Engineer: The target is stress-induced phosphoprotein 1 from Endopterygota, possibly a single domain of it: METAKMINLLKEKGNVALGSENYSEAIDIYTKAIQLDDKNHVLYSNRSAAYVKAGKYEEALQDANKTIELNPTWVKGYSRKGTALSFMQKYTEAISAYSDGK

The starting design is a 71-residue minibinder: MARKELTAADEEALDAFSEEDEDDFLRAAGGVSPERLAEFRRRAREIKKTKDKHEQINAIFALLDEFLPVD

How does it sit on the target?

Analyst: All structures and outcomes here come from comparing computed models, with nothing measured. The binder's L6, D10, H54 and I57 gather around target Y91, while its A13, L14 and F17 cover target I95. From binder helix 2, F25 reaches target V75, S79 and Y98, and D21 pairs with target K102. Helix 4 sets F61 against target S86, A94, I95 and Y98, and pairs D65 with target R80. The binder's tail runs past target K76 to K11, N15 and N46.

Engineer: What happens with K4N in the binder's opening loop and H54L in helix 4?

Analyst: The design ties with the starting one in silico, so that remains the parent, the design being built on. N4 gives up the lysine's hydrogen bond to the backbone of target Q89, though binder R3 picks up a bond to that residue. L54 rests on target Y91 as the histidine did.

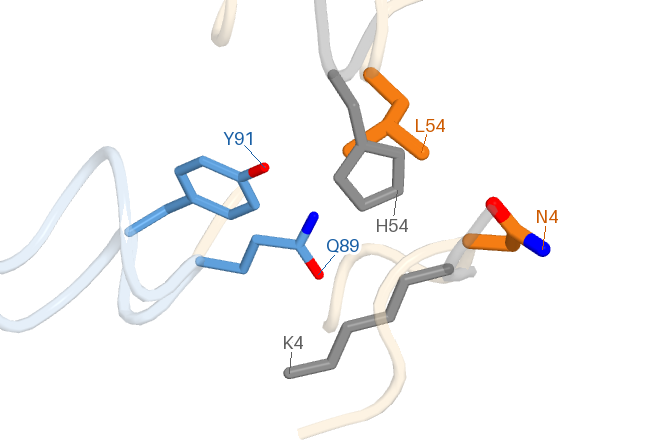
K4N and H54L beside target Q89 and Y91, with old side chains gray, new ones orange and target residues blue. In every panel, a dashed line is a polar contact in that particular model; the text goes by what most predictions agree on, which may be fewer bonds.

Engineer: And L14F in helix 1 with N58Y in helix 4?

Analyst: This pair outperforms the parent in silico and is carried forward. N58 only grazed target S86 and Y91, whereas Y58 lies against target F87. F14 has less contact with target I95 than the leucine had. The new aromatic pairing may explain the gain, but neither substitution is tested alone.

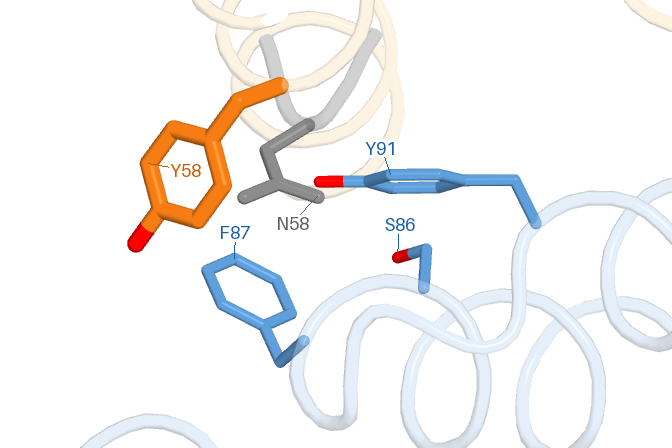
N58Y with target S86, F87 and Y91.

Engineer: What does D65R do in helix 4?

Analyst: It underperforms by a wide margin in silico. In this parent, D65 forms a salt bridge with target K53. Arginine keeps the packing on target T83 and F87 but puts a positive charge near that lysine, so repulsion is a likely cause.

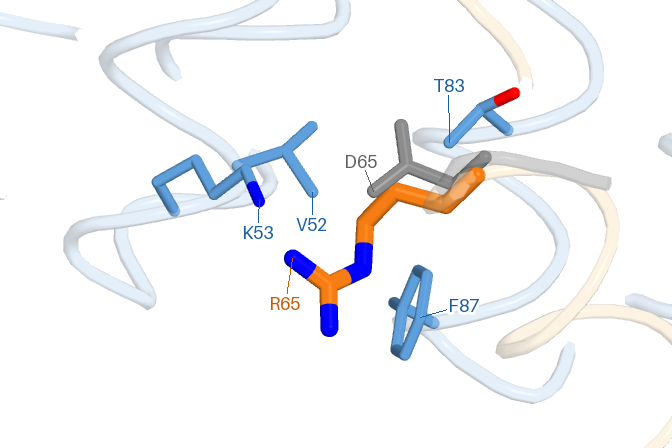
D65R with target V52, K53, T83 and F87.

Engineer: How about K4R in the opening loop?

Analyst: The prediction is essentially unchanged, and K4 stays. Arginine retains the backbone hydrogen bond to target Q89 and adds side-chain bonding and packing there, with no evident benefit.

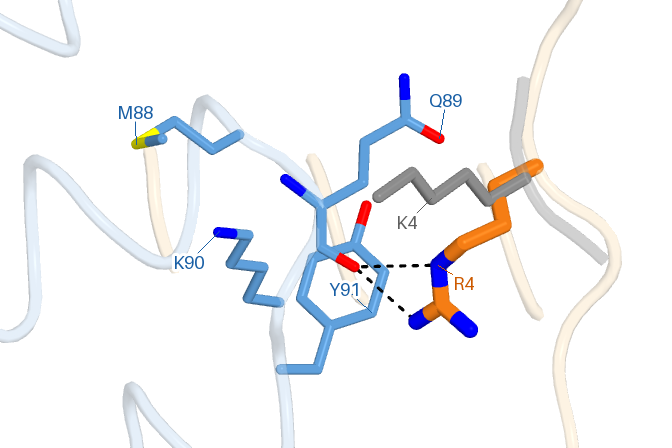
K4R with target M88, Q89, K90 and Y91.

Engineer: And L68Y in the tail?

Analyst: In silico, it underperforms the parent. Leucine nestles against target K76, S79 and R80, while tyrosine keeps only S79. The broad, rigid ring probably fits this spot less well than a branched aliphatic side chain.

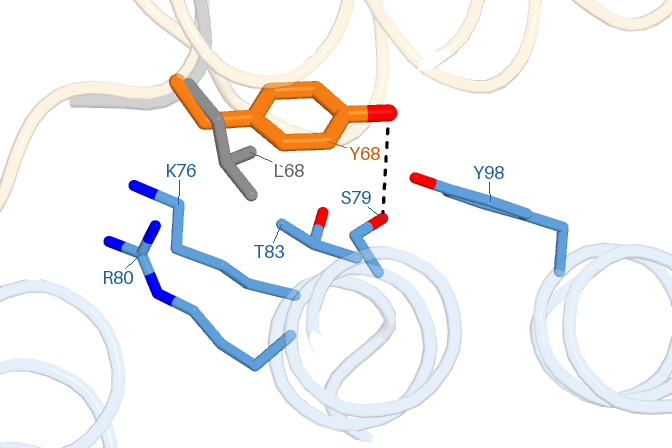
L68Y with target K76, S79, R80, T83 and Y98.

Engineer: What about A2Q, near the N-terminus?

Analyst: It comes out level in silico and is not kept. Either residue bonds to target Q89 through its backbone, which needs no particular side chain.

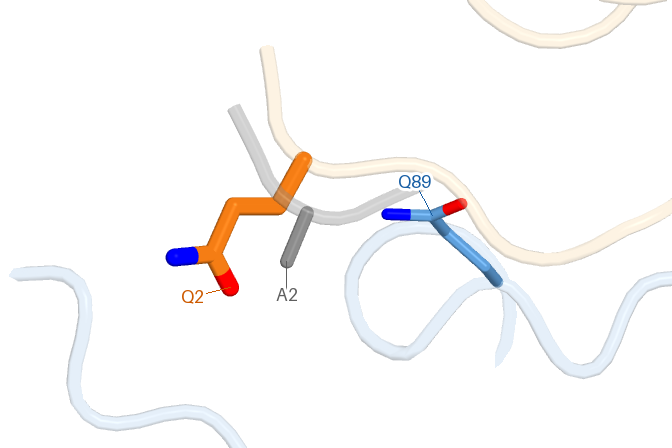
A2Q beside target Q89.

Engineer: Suppose K4T in the opening loop comes with Y58I in helix 4?

Analyst: That design underperforms in silico. I58 leans on target Y91 instead of F87, and T4 loses the backbone bond to target Q89. Binder D65 also parts from target K53 and F87. Since position 4 has tolerated other residues, losing the tyrosine is the likelier cause, though it is not isolated.

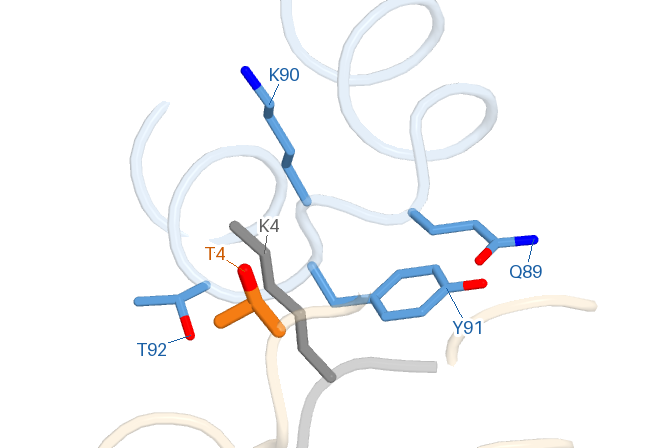
K4T near target Q89, K90, Y91 and T92, with the old binder laid onto the new pose.

Engineer: How do A28S in helix 2 and F61D in helix 4 fare?

Analyst: They underperform severely in silico, and the binder can no longer be placed reliably. In the parent, A28 touches target V75, and F61 sits among target S86, Y91, I95 and Y98. Burying a carboxylate in that largely hydrophobic patch should be costly, although A28S may contribute.

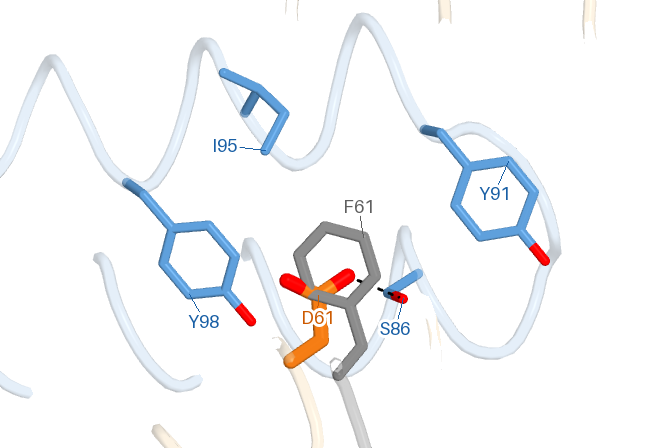
F61D with target S86, Y91, I95 and Y98.

Engineer: What about A13E in helix 1 with F25Y in helix 2?

Analyst: The pair underperforms the parent in silico. Y25 keeps its packing on target S79 and Y98 and adds a hydrogen bond to S79, while E13 meets target I95 more fully. Elsewhere, binder D10 loses packing on target Y91, and hydrogen bonds to target K76 and Y91 disappear. The local gains may come at the expense of the wider fit.

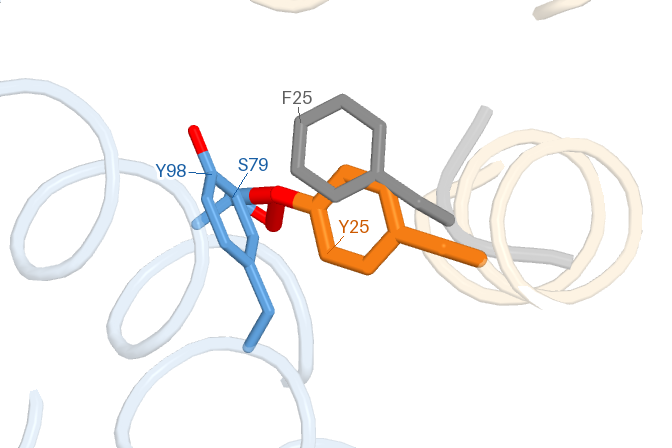
F25Y beside target S79 and Y98.

Engineer: And D10K in helix 1 with F61L in helix 4?

Analyst: This design greatly underperforms in silico, leaving no trustworthy pose to inspect. The parent's D10 hydrogen-bonds to both the side chain and backbone of target T92, and a lysine side chain cannot accept such bonds. Leucine may also underfill the space F61 occupied. Either could be responsible.

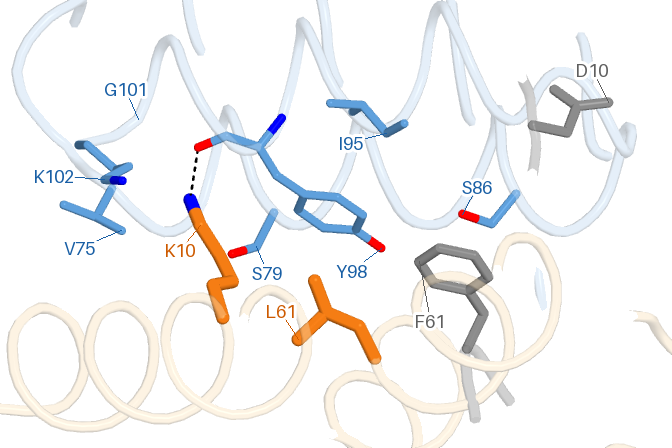
F61L and D10K, with target residues including S86, I95 and Y98.

Engineer: What comes of K4H in the opening loop and D65V in helix 4?

Analyst: Together they underperform in silico. V65 still touches target T83 and F87 but cannot form the salt bridge with K53. H4 trades a backbone bond to target Q89 for packing, and binder H54 loses its bonds to target Q89 and Y91. These polar losses plausibly add up.

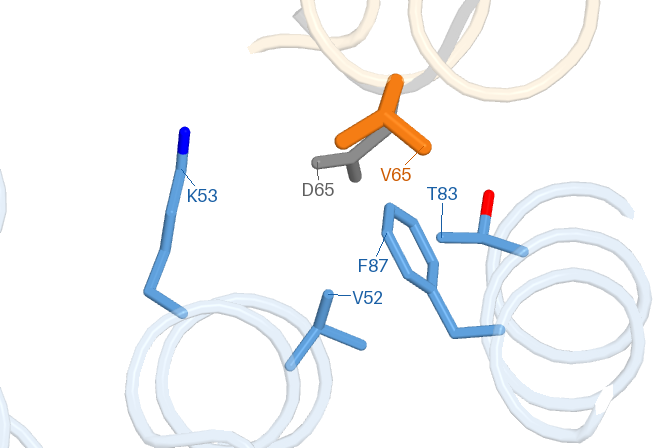
D65V with target V52, K53, T83 and F87.

Engineer: How about A9E in helix 1, L64M in helix 4 and L68I in the tail?

Analyst: The trio outperforms in silico and becomes the parent. E9 settles against target T92, which alanine hardly reached. I68 stays on target K76 and bonds to R80 through its backbone, while M64, like the leucine, only brushes target Y98. The credit cannot be divided. Binder D65 loses its salt bridge to target K53, so that pairing appears dispensable here.

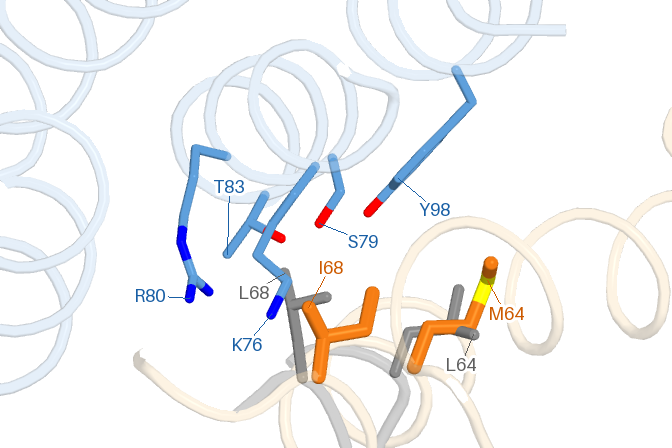
L68I and L64M with target K76, S79, R80, T83 and Y98.

Engineer: And A2N in the opening loop?

Analyst: It matches the parent in silico, so A2 stays. Binder N2 and K4 each gain a hydrogen bond to target Q89, again suggesting that extra bonds at this edge count for little.

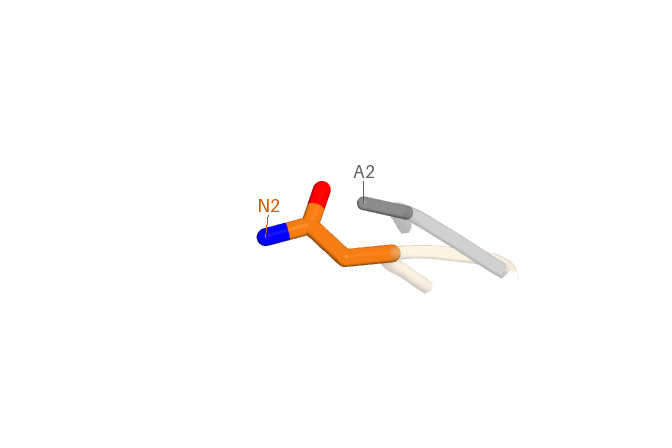
A2N, with no target residue close enough to be drawn.

Engineer: What do D10N and A13L do, both in helix 1?

Analyst: They underperform heavily in silico. N10 keeps a hydrogen bond to target T92 but loses those involving either backbone, along with the packing on target Y91. L13 remains on target I95, while binder F17 loses contact with it. Weaker anchoring by asparagine or crowding by leucine could each explain this.

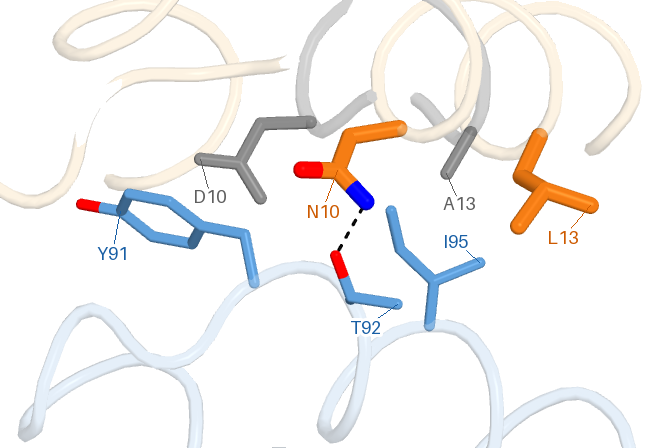
D10N and A13L with target Y91, T92 and I95.

Engineer: What about F25V in helix 2?

Analyst: Valine outperforms phenylalanine in silico and is carried forward. It keeps target Y98 while letting go of V75 and S79, and binder A29 regains its backbone bond to target K76. The smaller side chain may let helix 2 seat more comfortably, which would also fit the result for the pair containing F25Y.

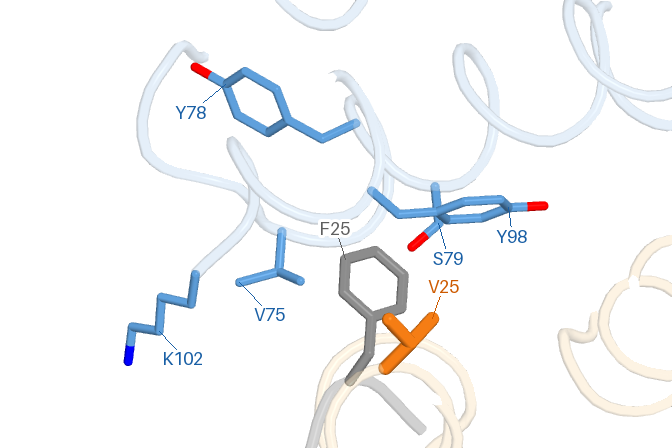
F25V with target V75, Y78, S79, Y98 and K102.

Engineer: And F14I in helix 1?

Analyst: There is no appreciable predicted change, and F14 is retained. Isoleucine rests on target Y91, whereas phenylalanine skimmed target I95. Either hydrophobic residue seems acceptable.

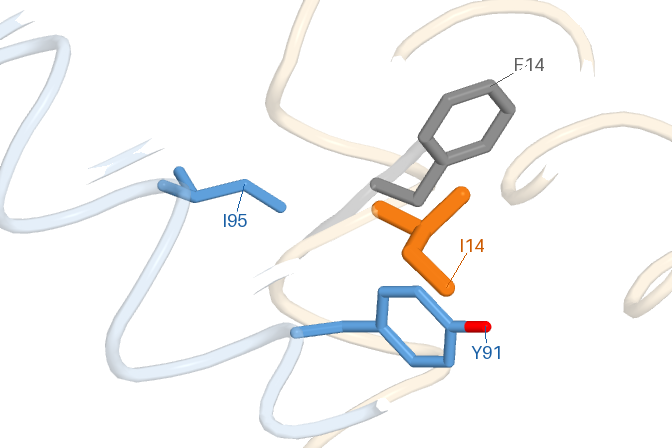
F14I beside target Y91 and I95.

Engineer: How does L6G in the opening loop fare with A29L in helix 2?

Analyst: In silico, the design underperforms sharply. Glycine removes the side chain that covered target Y91 and may loosen the loop. L29 presses on target V75 and K76 but loses the backbone bond to K76. Binder E9 also stops packing on target T92. The harm could come from either site.

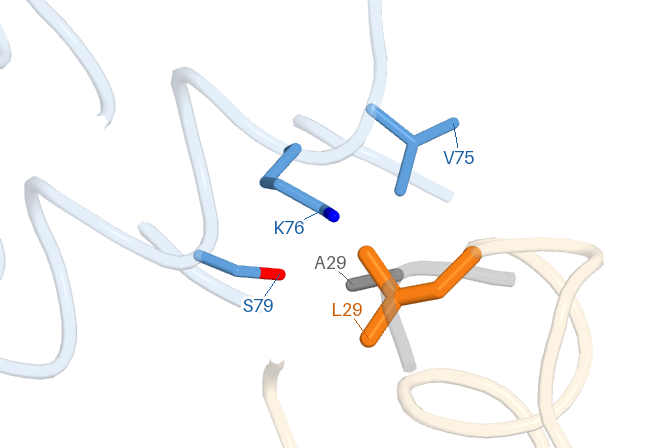
A29L with target V75, K76 and S79.

Engineer: What about R3L in the opening loop and I57P in helix 4?

Analyst: This design outperforms the parent in silico and replaces it. L3, like arginine, scarcely reaches target Q89, and P57 keeps the contact with target Y91. Binder Y58 now meets Y91 too, while binder H54 loses its contacts there. Proline often disrupts helices and might reshape this stretch usefully, but the contacts do not clearly explain the gain or separate the substitutions.

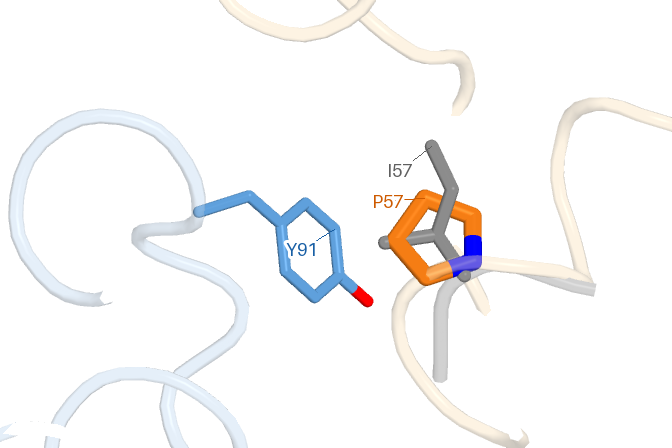
I57P beside target Y91.

Engineer: And A28Y in helix 2 with F61N in helix 4?

Analyst: The pair falls far short in silico, underperforming the parent. N61 hydrogen-bonds to target S86 and still touches Y98, but loses the phenylalanine's packing on target Y91 and I95. Y28 rests on target V75 as alanine did. Elsewhere, binder L6 leaves target Y91, and binder Y58 leaves target F87. A small polar residue probably serves the hydrophobic patch poorly, though the added bulk at position 28 could also matter.

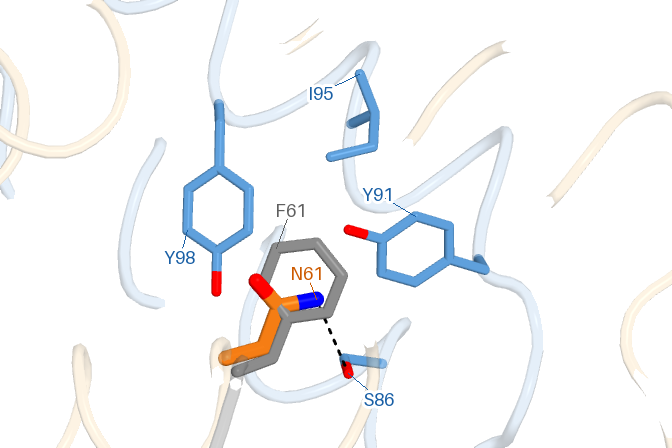
F61N with target S86, Y91, I95 and Y98.

Engineer: Which design is best overall?

Analyst: The current parent, carrying R3L, A9E, L14F, F25V, I57P, N58Y, L64M and L68I. It far outperforms the starting design in silico, and its interface is predicted with confidence.

Its sequence is: MALKELTAEDEEAFDAFSEEDEDDVLRAAGGVSPERLAEFRRRAREIKKTKDKHEQPYAIFALMDEFIPVD

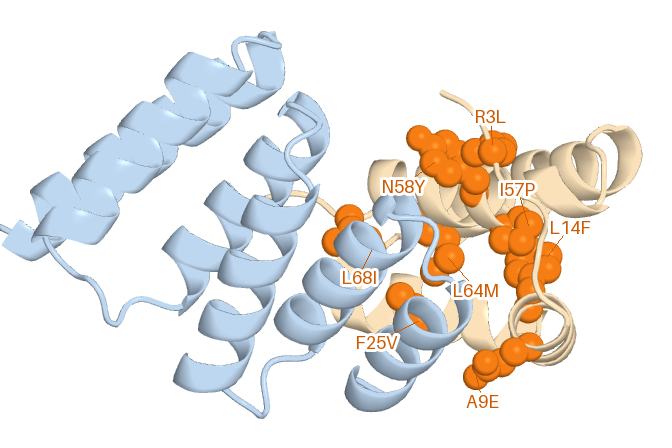
The whole final complex, with the target pale blue, the binder pale orange and the side chains that differ from the start as orange spheres.

Engineer: So what does this target want from a binder?

Analyst: The predictions favor hydrophobic cover over target Y91, I95 and Y98, with binder F61 at the center, L6, F17 and P57 around it, and the aromatic Y58 extending to target F87. They also favor aspartate at binder position 10, hydrogen-bonded to target T92. Every design replacing L6, D10 or F61 underperforms greatly, although each carries a second substitution.

Near target V75, K76 and Y98, the predictions favor modest side chains on the binder: valine over phenylalanine at 25, leucine or isoleucine over tyrosine at 68, and perhaps alanine at 28 and 29. Binder D21 and D71 pair with target K102 and K76, but their importance is untested.

The models argue against arginine at binder position 65 and, less directly, against polar residues at 61 or larger ones at 13. Extra hydrogen bonds from the opening loop to target Q89 bring little predicted benefit.